# Reading a nanobody interface, residue by residue

The target is subunit IIA of a PTS sugar transporter from Sporolactobacillus: MTIQIGFQSSDIYSLSAANQQELFNLLGEELVKRGDVVETFSEAVYNREKQYPTALDMQPVFAGGPNIAIPHTEPRYCKSRKVVVVRLSQPIDFYNMINPKQNLPVQYLFAILNNDPSTQTNILASLMDLFKSDHFLEKLGKAANSNDVYDVLKQYANVVCA

The starting binder is a nanobody: EVQLVESGGGLVQPGGSLRLSCAASGRTISGWPVGWFRQAPGQEREFVALILWNDGFTDYSDSAKGRFTISRDNAKNTVYLQMNSLKPEDTGVYFCAARDILREEGLYWGQGTQVTVSS

This is the structural model for those sequences.
């Protein structure tokens, strides 16, 4: 069954960063260039992540697979409605969203850009269904680049006309 | 706006069982991440269990694995912690916490329910 989340290959990034701040600066710079966010987005999402962590421990779902964060910020920082996927060359430490003392090595970000908050609950539910899909985390863990990530997403996500 | 009320605590013998409830009022918490935490006297609050969304994801502390089960009943706006094979070291005040991840706020906390495991 195909998950009803549309992904475009142009919204999948491979980034290398030493820490969260550098990661969000690099990502924000790219998203500003594309017109997806305002210039203050990177500071806003970084500060929100520090206050309200978004990492998910995926080990109970698939041991040895990648952990995921779902960073997001207020609608006023976003110019579009989409999920941006980031593959990190090395894991970066994030904190668990419900257990704030737990530090998690995160390999992937599914960053939510949403200038209309009324629909964000549906996006979260669809992402959770995706993350627990059979073999999804295993295949995602084997991806070597953004093209591989897109190929994995196409197997589980809805058909999207790029 | 959201109120969380824990119940089901009490005195139980080692090896016994208790079922804790975290009832929410004011707003539905269906789809919210929810955690259980406990605090023994003179100790910091420690994580026990979490449930994400509608039973899709659960996780447990090492001391809870295999003995405790977290679950939710969305129709009753309630999250449960089934605690089996209780030990004296499980004694403490148990708190539930829930987070609306669409808001800018941290965790909402209940007032706690006392669990005492003693012969």
């Amino acid at each position: 069954m195909t998950i009803q989340i549309g992904f475009q290959s142009s919204d999948i990034y491979s980034l290398s960063a030493a820490n969260q701040q550098e990661l969000f600066n690099l990502l924000g710079e790219e998203l500003v260039k594309r017109g997806d966010v305002v210039e203050t987005f990177s500071e806003a999402v970084y500060n929100r992540e520090k206050q309200y962590p978004t990492a998910l421990d995926m080990q109970p779902v698939f041991a040895g697979g990648p952990n995921i964060a779902i960073p997001h910020t207020e609608p006023r920082y976003c110019k579009s409605r989409k999920v941006v996927v980031v593959r990190l060359s090395q894991p970066i430490d994030f904190y668990n969203m419900i257990n704030p003392k737990q530090n998690l090595p995160v390999q992937y970000l599914f960053a939510i850009l949403n200038n209309d908050p009324s629909t964000q609950t549906n996006i979260l539910a669809s992402l959770m269904d995706l993350f627990k899909s059979d073999h999804f985390l295993e295949k995602l863990g084997k991806a070597a680049n953004s093209n591989d990530v897109y190929d994995v997403l196409k197997q589980y996500a809805n058909v999207v006309c790029a | 706006e959201v109120q969380l009320v824990e119940s089901g605590g009490g005195l139980v013998q080692p090896g016994g069982s208790l079922r804790l409830s975290c009832a929410a009022s004011g707003r539905t918490i269906s789809g919210w991440p929810v955690g259980w935490f406990r605090q023994a006297p003179g100790q910091e609050r420690e994580f026990v269990a979490l449930i994400l969304w509608n039973d899709g994801f659960t996780d447990y502390s090492d001391s809870a694995k295999g003995r405790f089960t977290i679950s939710r009943d969305n129709a009753k706006n309630t999250v449960y912690l089934q605690m089996n094979s209780l030990k004296p070291e499980d004694t403490g005040v148990y708190f539930c916490a829930a987070r609306d991840i669409l808001r800018e706020e941290g965790l909402y906390w209940g007032q706690g329910t006392q669990v005492t495991v003693s012969s």

The site combines target loops around Y52 to V61, H72 and M97 to K101 with a helical stretch from Q120 to K132. The binder reaches it mainly through CDR2 and CDR3, with help from CDR1 and the framework. Numbering runs sequentially along each chain and follows no antibody scheme.

Every structure and binding effect here is computed, and none is measured. Each trial alters the working design, the best one so far.

## CDR1 and the target's I98 loop

Binder G35 only grazes target I98. If G35I were made, would you call the result a stronger or weaker binder? Much weaker, by prediction. No reliable pose emerges, so there are no new contacts to read. Perhaps there is no room for a branched side chain here. We keep the starting design.

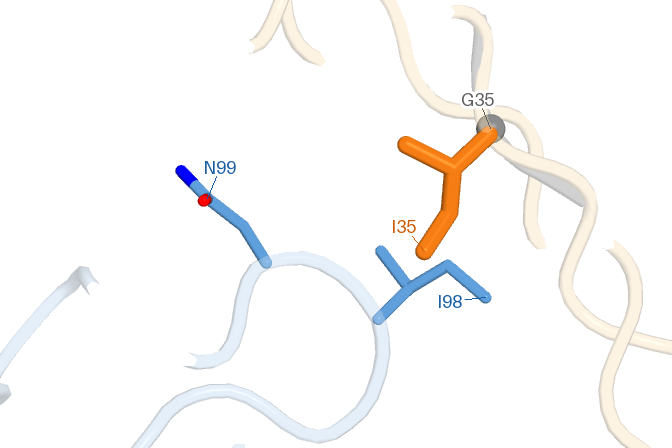
G35I laid onto the earlier pose near target I98 and N99, with the old side chain gray, the new one orange and target residues blue. Here and below, any dashes link polar atoms that lie close in one sampled model; the text follows the consensus of the predictions, so the two can differ.

## CDR3 and CDR2 along the target's helices

Now take three replacements together. Binder G56 has no steady contact, L102 rests on target Q120, T121 and L124, and E104 lies against target R48, Y52 and the similarly charged E74. If we introduced G56V, L102W and E104N, should we expect the binder to improve? Yes, improvement is expected.

Binder V56 brushes target V61 and K132, W102 extends its reach to target H72 and I112, and N104 hydrogen bonds to target R48 and E74. A broader ring and relief from charge repulsion could both help, but we cannot divide the credit. All three enter the working design.

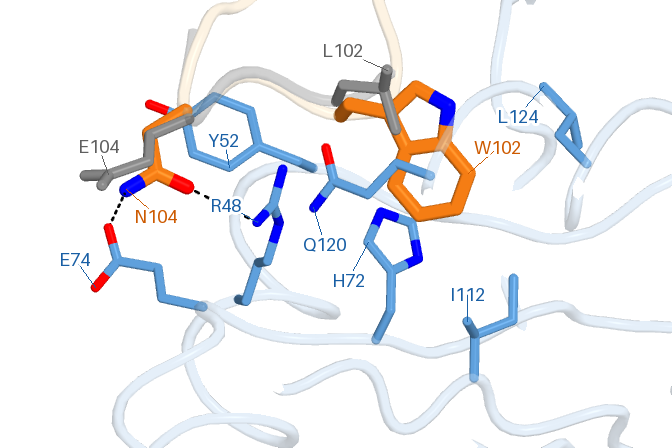
L102W and E104N among target R48, Y52, H72, E74, I112, Q120 and L124.

Binder I101 touches target M97 and L124, while its backbone hydrogen bonds to target R48 and H72. What happens to affinity when I101F is introduced? Predicted affinity rises. The phenylalanine keeps those contacts and adds packing against target I70 and H72, which suggests that it fills a largely nonpolar pocket more completely. We carry it forward.

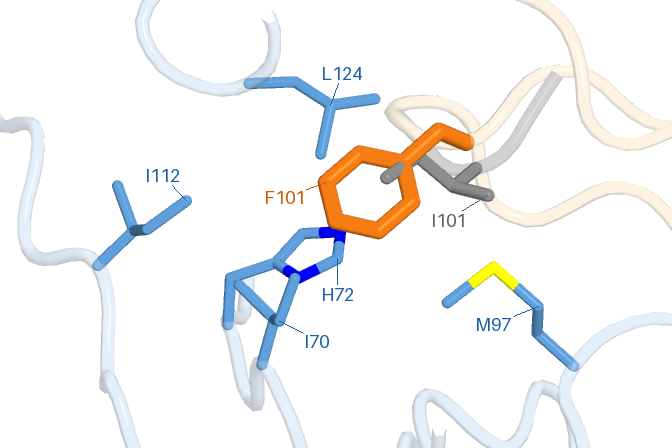
I101F with target I70, H72, M97, I112 and L124.

In CDR2, binder L52 sits against target L56, M97 and M128. Say we engineered L52F into the binder. Gain, loss, or no real change? A predicted gain. The ring holds the same partners and also reaches target L124, although binder F101 gives up target M97. Leucines and methionines offer a greasy surface that probably suits the larger hydrophobic group. F52 joins the working design.

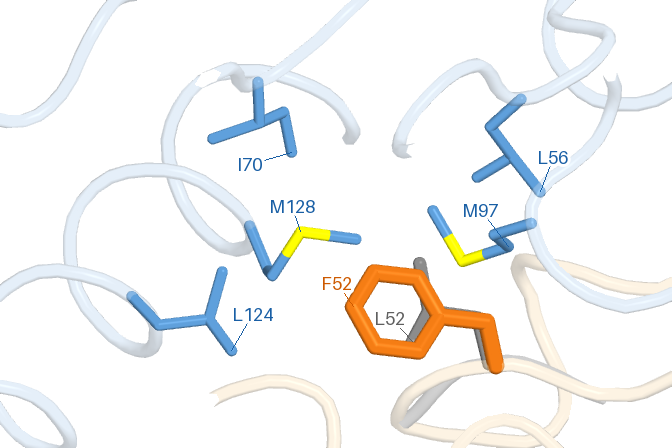
L52F with target L56, I70, M97, L124 and M128.

Next door, binder W53 lies on target L124, A125 and M128. Would W53V make a stronger or weaker binder? Weaker, the prediction says. Valine touches the same three residues, but binder V56 loses target V61, and binder F57 loses target F131 and K132. The tryptophan's bulk may cover the helix better and help position its neighbors, so it stays.

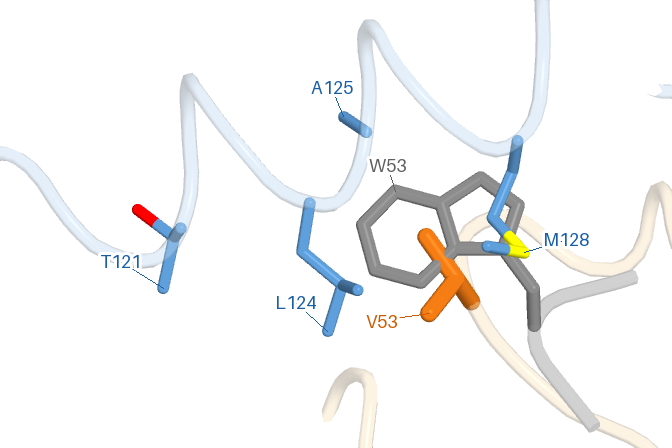
W53V beside target T121, L124, A125 and M128.

## CDR3 and its surroundings

Binder D59 touches target P60, close to the negative target D57. Binder F101 packs against target T54, I70, H72 and L124, and binder L107 against target I98. Should we expect D59S, F101V and L107Y together to help? No, expect a steep decline.

The pose shifts. Binder S59 hydrogen bonds to target I98 and N99, and Y107 meets target Y52, but V101 keeps only its backbone bonds. An underfilled pocket is a plausible cause, though any of the three could contribute. None is kept.

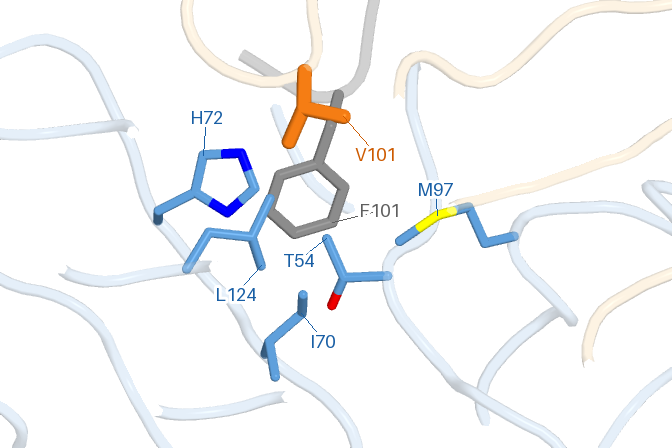
F101V with target T54, I70, H72, M97 and L124.

Binder V34 skims target I98, F101 occupies its pocket, and W102 covers target H72, I112, Q120 and L124. What happens to affinity with V34I, F101Y and W102E? Predicted affinity falls sharply, and the working design stands.

Binder I34 still only skims the target. Y101 remains in the pocket without the backbone bonds, and E102 finds no steady partner. Trading a broad ring for a charge probably hurts, and the added hydroxyl may too, but this trial cannot separate them.

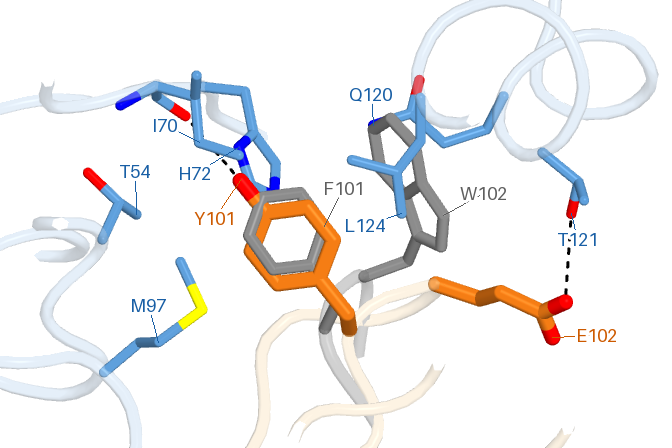
F101Y and W102E near target T54, I70, H72, M97, Q120, T121 and L124.

Binder G106 makes only glancing contact with target Y52. Say we engineered G106V: gain, loss, or no real change? A large predicted loss. Valine makes no steady contact, the pose shifts, and binder P33 and F37 come away from target M97, I98 and P100. Glycine permits backbone angles that valine resists, so it may be needed to shape the loop. It remains in place.

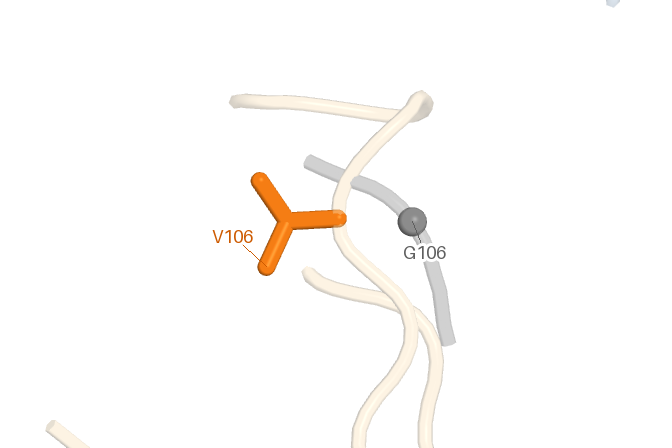
G106V, with the old binder laid onto the new pose and no target residue close enough to draw.

Binder V34 and L107 both meet target I98, the former only lightly, while D59 sits by target P60. If V34I, D59E and L107G were made, would the binder be stronger or weaker? Far weaker, as modelled. E59 now touches target I98 and N99, but I34 and G107 hold nothing, and binder P33 and F37 again lose their contacts. A loosened grip around target I98 may explain it, without singling out one replacement. We discard all three.

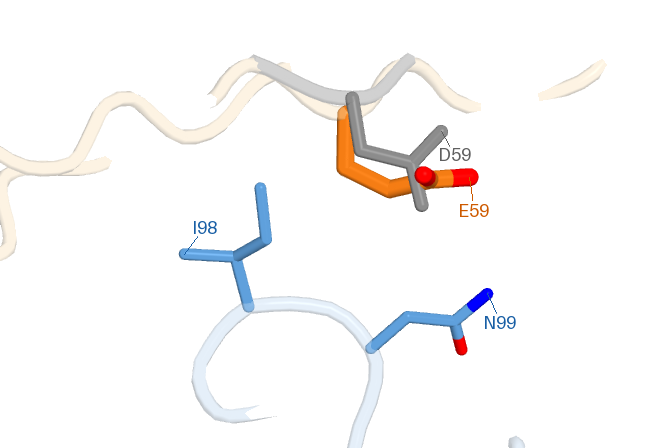
D59E near target I98 and N99, with the old binder laid onto the new pose.

Binder R103 hydrogen bonds through its backbone to target R48. If we reversed its charge with R103D, should we expect improvement? No, expect no meaningful change. Aspartate makes the same backbone bond, so charge seems to matter little here. The working design keeps arginine.

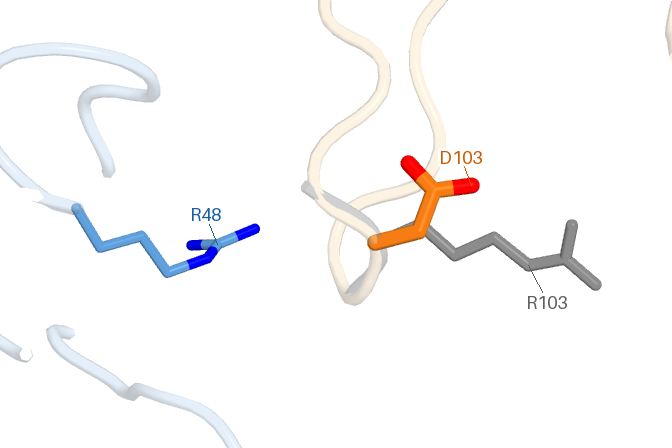
R103D beside target R48.

## Around the CDR2 face

Binder F52 nestles among target L56, M97, L124 and M128. What happens to affinity when F52K is introduced? It is predicted to fall steeply, and no dependable pose is found. Burying a positive charge among nonpolar side chains is costly, which is the likely reason. F52 stays.

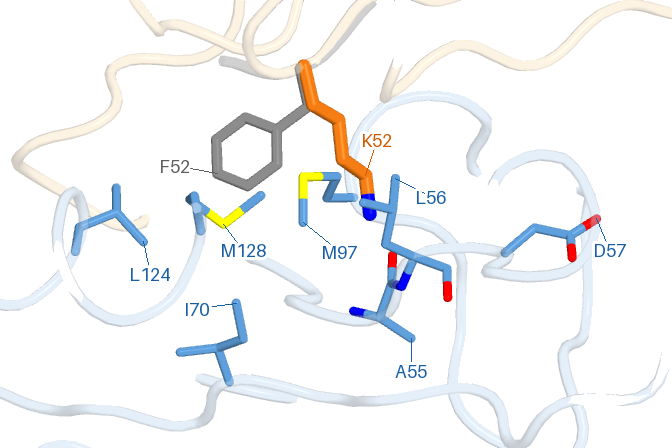
F52K laid onto the earlier pose, near target A55, L56, D57, I70, M97, L124 and M128.

Binder T58 just brushes target P60. Does T58L bring a gain, a loss, or no real change? No real change is predicted. Leucine makes equally faint contact, and a greasier side chain presumably earns little without a surface to cover. We leave the threonine.

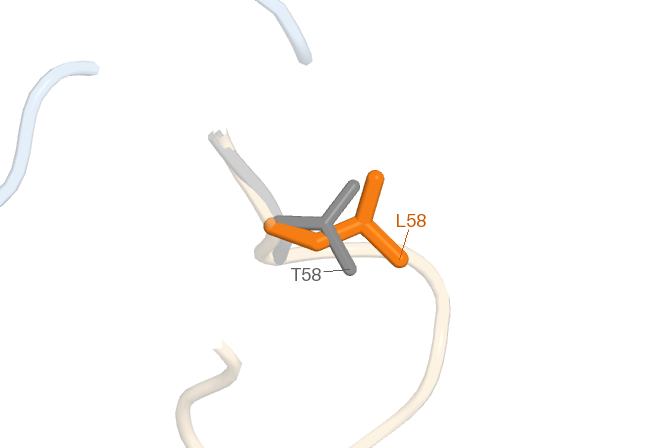
T58L, with no target residue close enough to draw.

Binder L50 packs against target I98, A97 grazes that same residue, and N104 hydrogen bonds to target R48 and Y52. Would you call a binder with L50E, A97I and N104F stronger or weaker? Weaker, by prediction, so it is set aside.

Binder E50 still meets target I98, and I97 has no steady contact. F104 spreads over target R48, Q51 and Y52 but lacks the hydrogen bond to R48. That loss, or a charge placed against isoleucine, may outweigh the added packing.

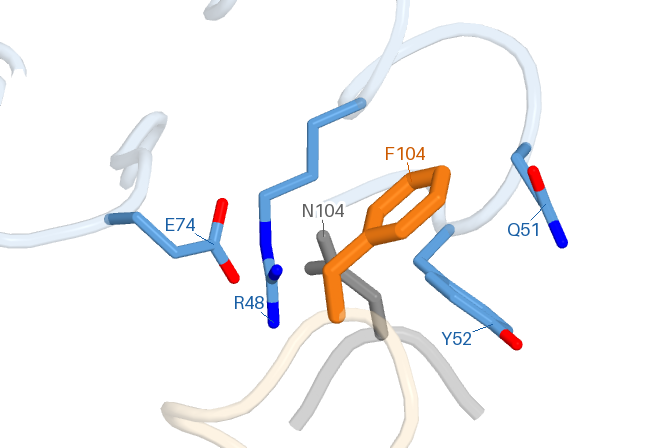
N104F with target R48, Q51, Y52 and E74.

## The tip of CDR3

Return to binder R103 and its backbone bond to target R48. Should we expect R103P to improve the binder? No, a large decline is expected. The bond survives, so the local contact does not explain the result. Farther off, binder F37, W53 and V56 each lose a contact. Since aspartate is tolerated, proline's rigid backbone may be straining the loop. We do not keep it.

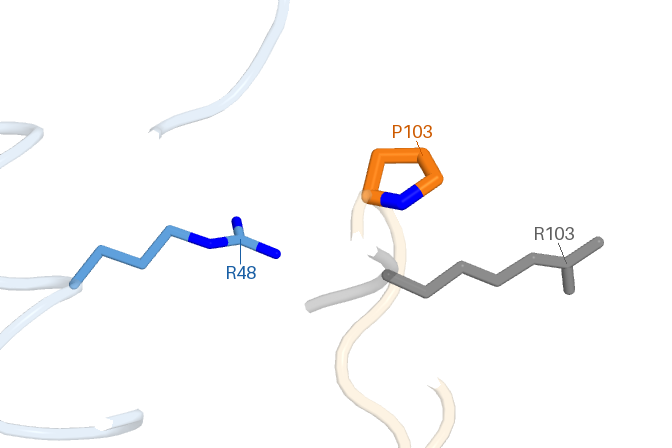
R103P beside target R48, with the old binder laid onto the new pose.

Binder D59 lies by target D57 and P60, W102 spans target H72, I112, Q120 and L124, and E105 skims target Y52. What do D59S, W102P and E105L do to affinity? Predicted affinity drops a long way.

Binder S59 and L105 make only faint contacts, while P102 retains just target L124 and loses the backbone bond to target R48. Removing the tryptophan is a likely contributor, though it is not tested alone. The working design is unchanged.

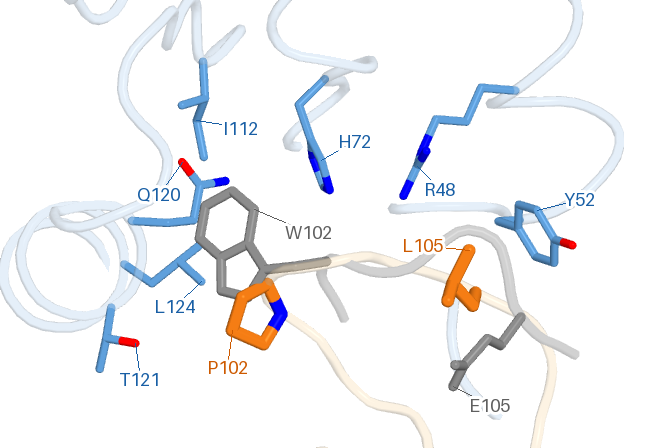
W102P and E105L near target R48, Y52, H72, I112, Q120, T121 and L124.

Binder F101 is enclosed by target T54, I70, H72 and L124. Say we engineered F101K. Gain, loss, or no real change? A heavy predicted loss, with no trustworthy pose. Lysine is long enough to enter, but the pocket probably cannot accommodate its charge. We keep phenylalanine.

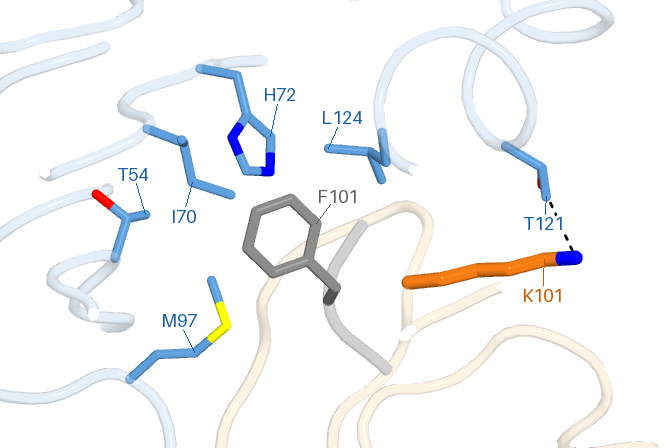
F101K with target T54, I70, H72, M97, T121 and L124.

## Where CDR1 and CDR2 meet the target's loops

Binder D59 touches target P60 and shares a negative charge with nearby target D57. Would D59N make a stronger or weaker binder? Neither; it is predicted to be comparable. Asparagine hydrogen bonds to target N96 and the backbone of target D57, while binder V56 and L107 each lose a contact. The changes may cancel, or the repulsion may be mild to begin with. D59 stays.

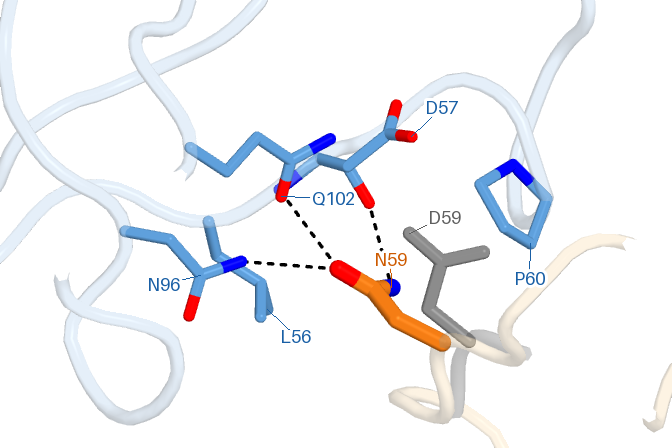
D59N with target L56, D57, P60, N96 and Q102.

Binder G35 grazes target I98, F52 fills the patch around target L56 and M128, and N104 bonds to target R48 and Y52. If we introduced G35H, F52Y and N104M, should we expect improvement? No, expect a marked decline.

The pose shifts, and binder H35 has no steady contact. The new tyrosine touches only target M97 and I98, and binder M104 packs without hydrogen bonding. Crowding at binder position 35 would fit the G35I result, but the other replacements may share the blame. None is carried forward.

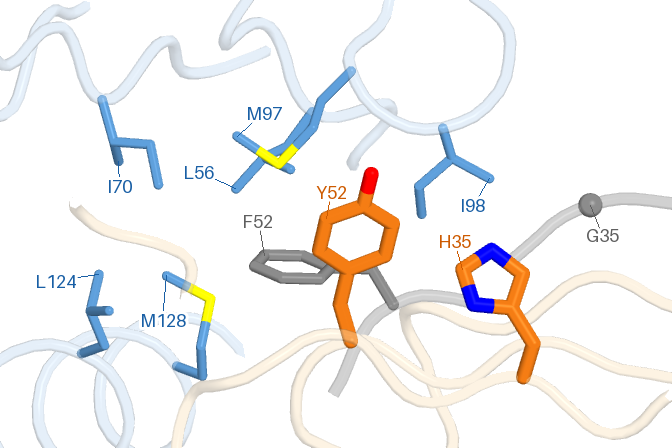
F52Y and G35H near target L56, I70, M97, I98, L124 and M128.

## What this target wants

The best design carries L52F, G56V, I101F, L102W and E104N. It is predicted to bind far better than the starting nanobody, and its interface is modelled with confidence.

Its sequence is: EVQLVESGGGLVQPGGSLRLSCAASGRTISGWPVGWFRQAPGQEREFVALIFWNDVFTDYSDSAKGRFTISRDNAKNTVYLQMNSLKPEDTGVYFCAARDFWRNEGLYWGQGTQVTVSS

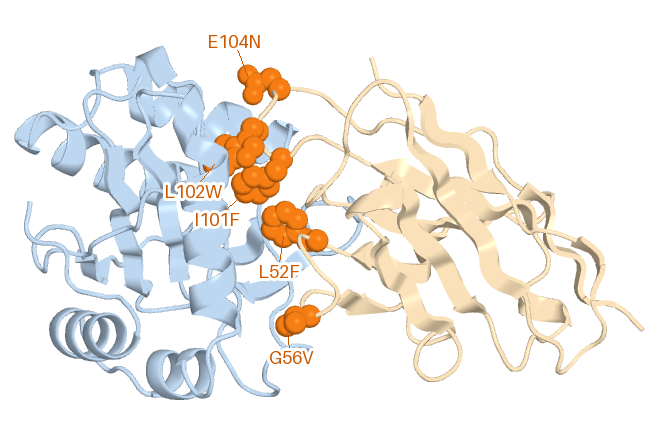
The whole final complex, with the target pale blue, the binder pale orange and the side chains that differ from the start as orange spheres.

The predictions favor large, nonpolar rings at the center. The clearest cases are binder F101, against target I70, H72 and L124, and binder F52, against target L56, M97, L124 and M128. Binder W53 does better than valine on the helix, and F57, never replaced, extends that surface. Binder V56, W102 and the neutral, hydrogen-bonding N104 are favored as a group.

Charge and polarity are more negotiable at the edge, where binder T58L, D59N and R103D change little. The predictions argue against lysine at binder positions 52 and 101, proline at 103, and bulky replacements for G35 and G106. They also favor preserving the hold of binder P33 and F37 on target M97, I98 and P100, which many of the poorer variants lose.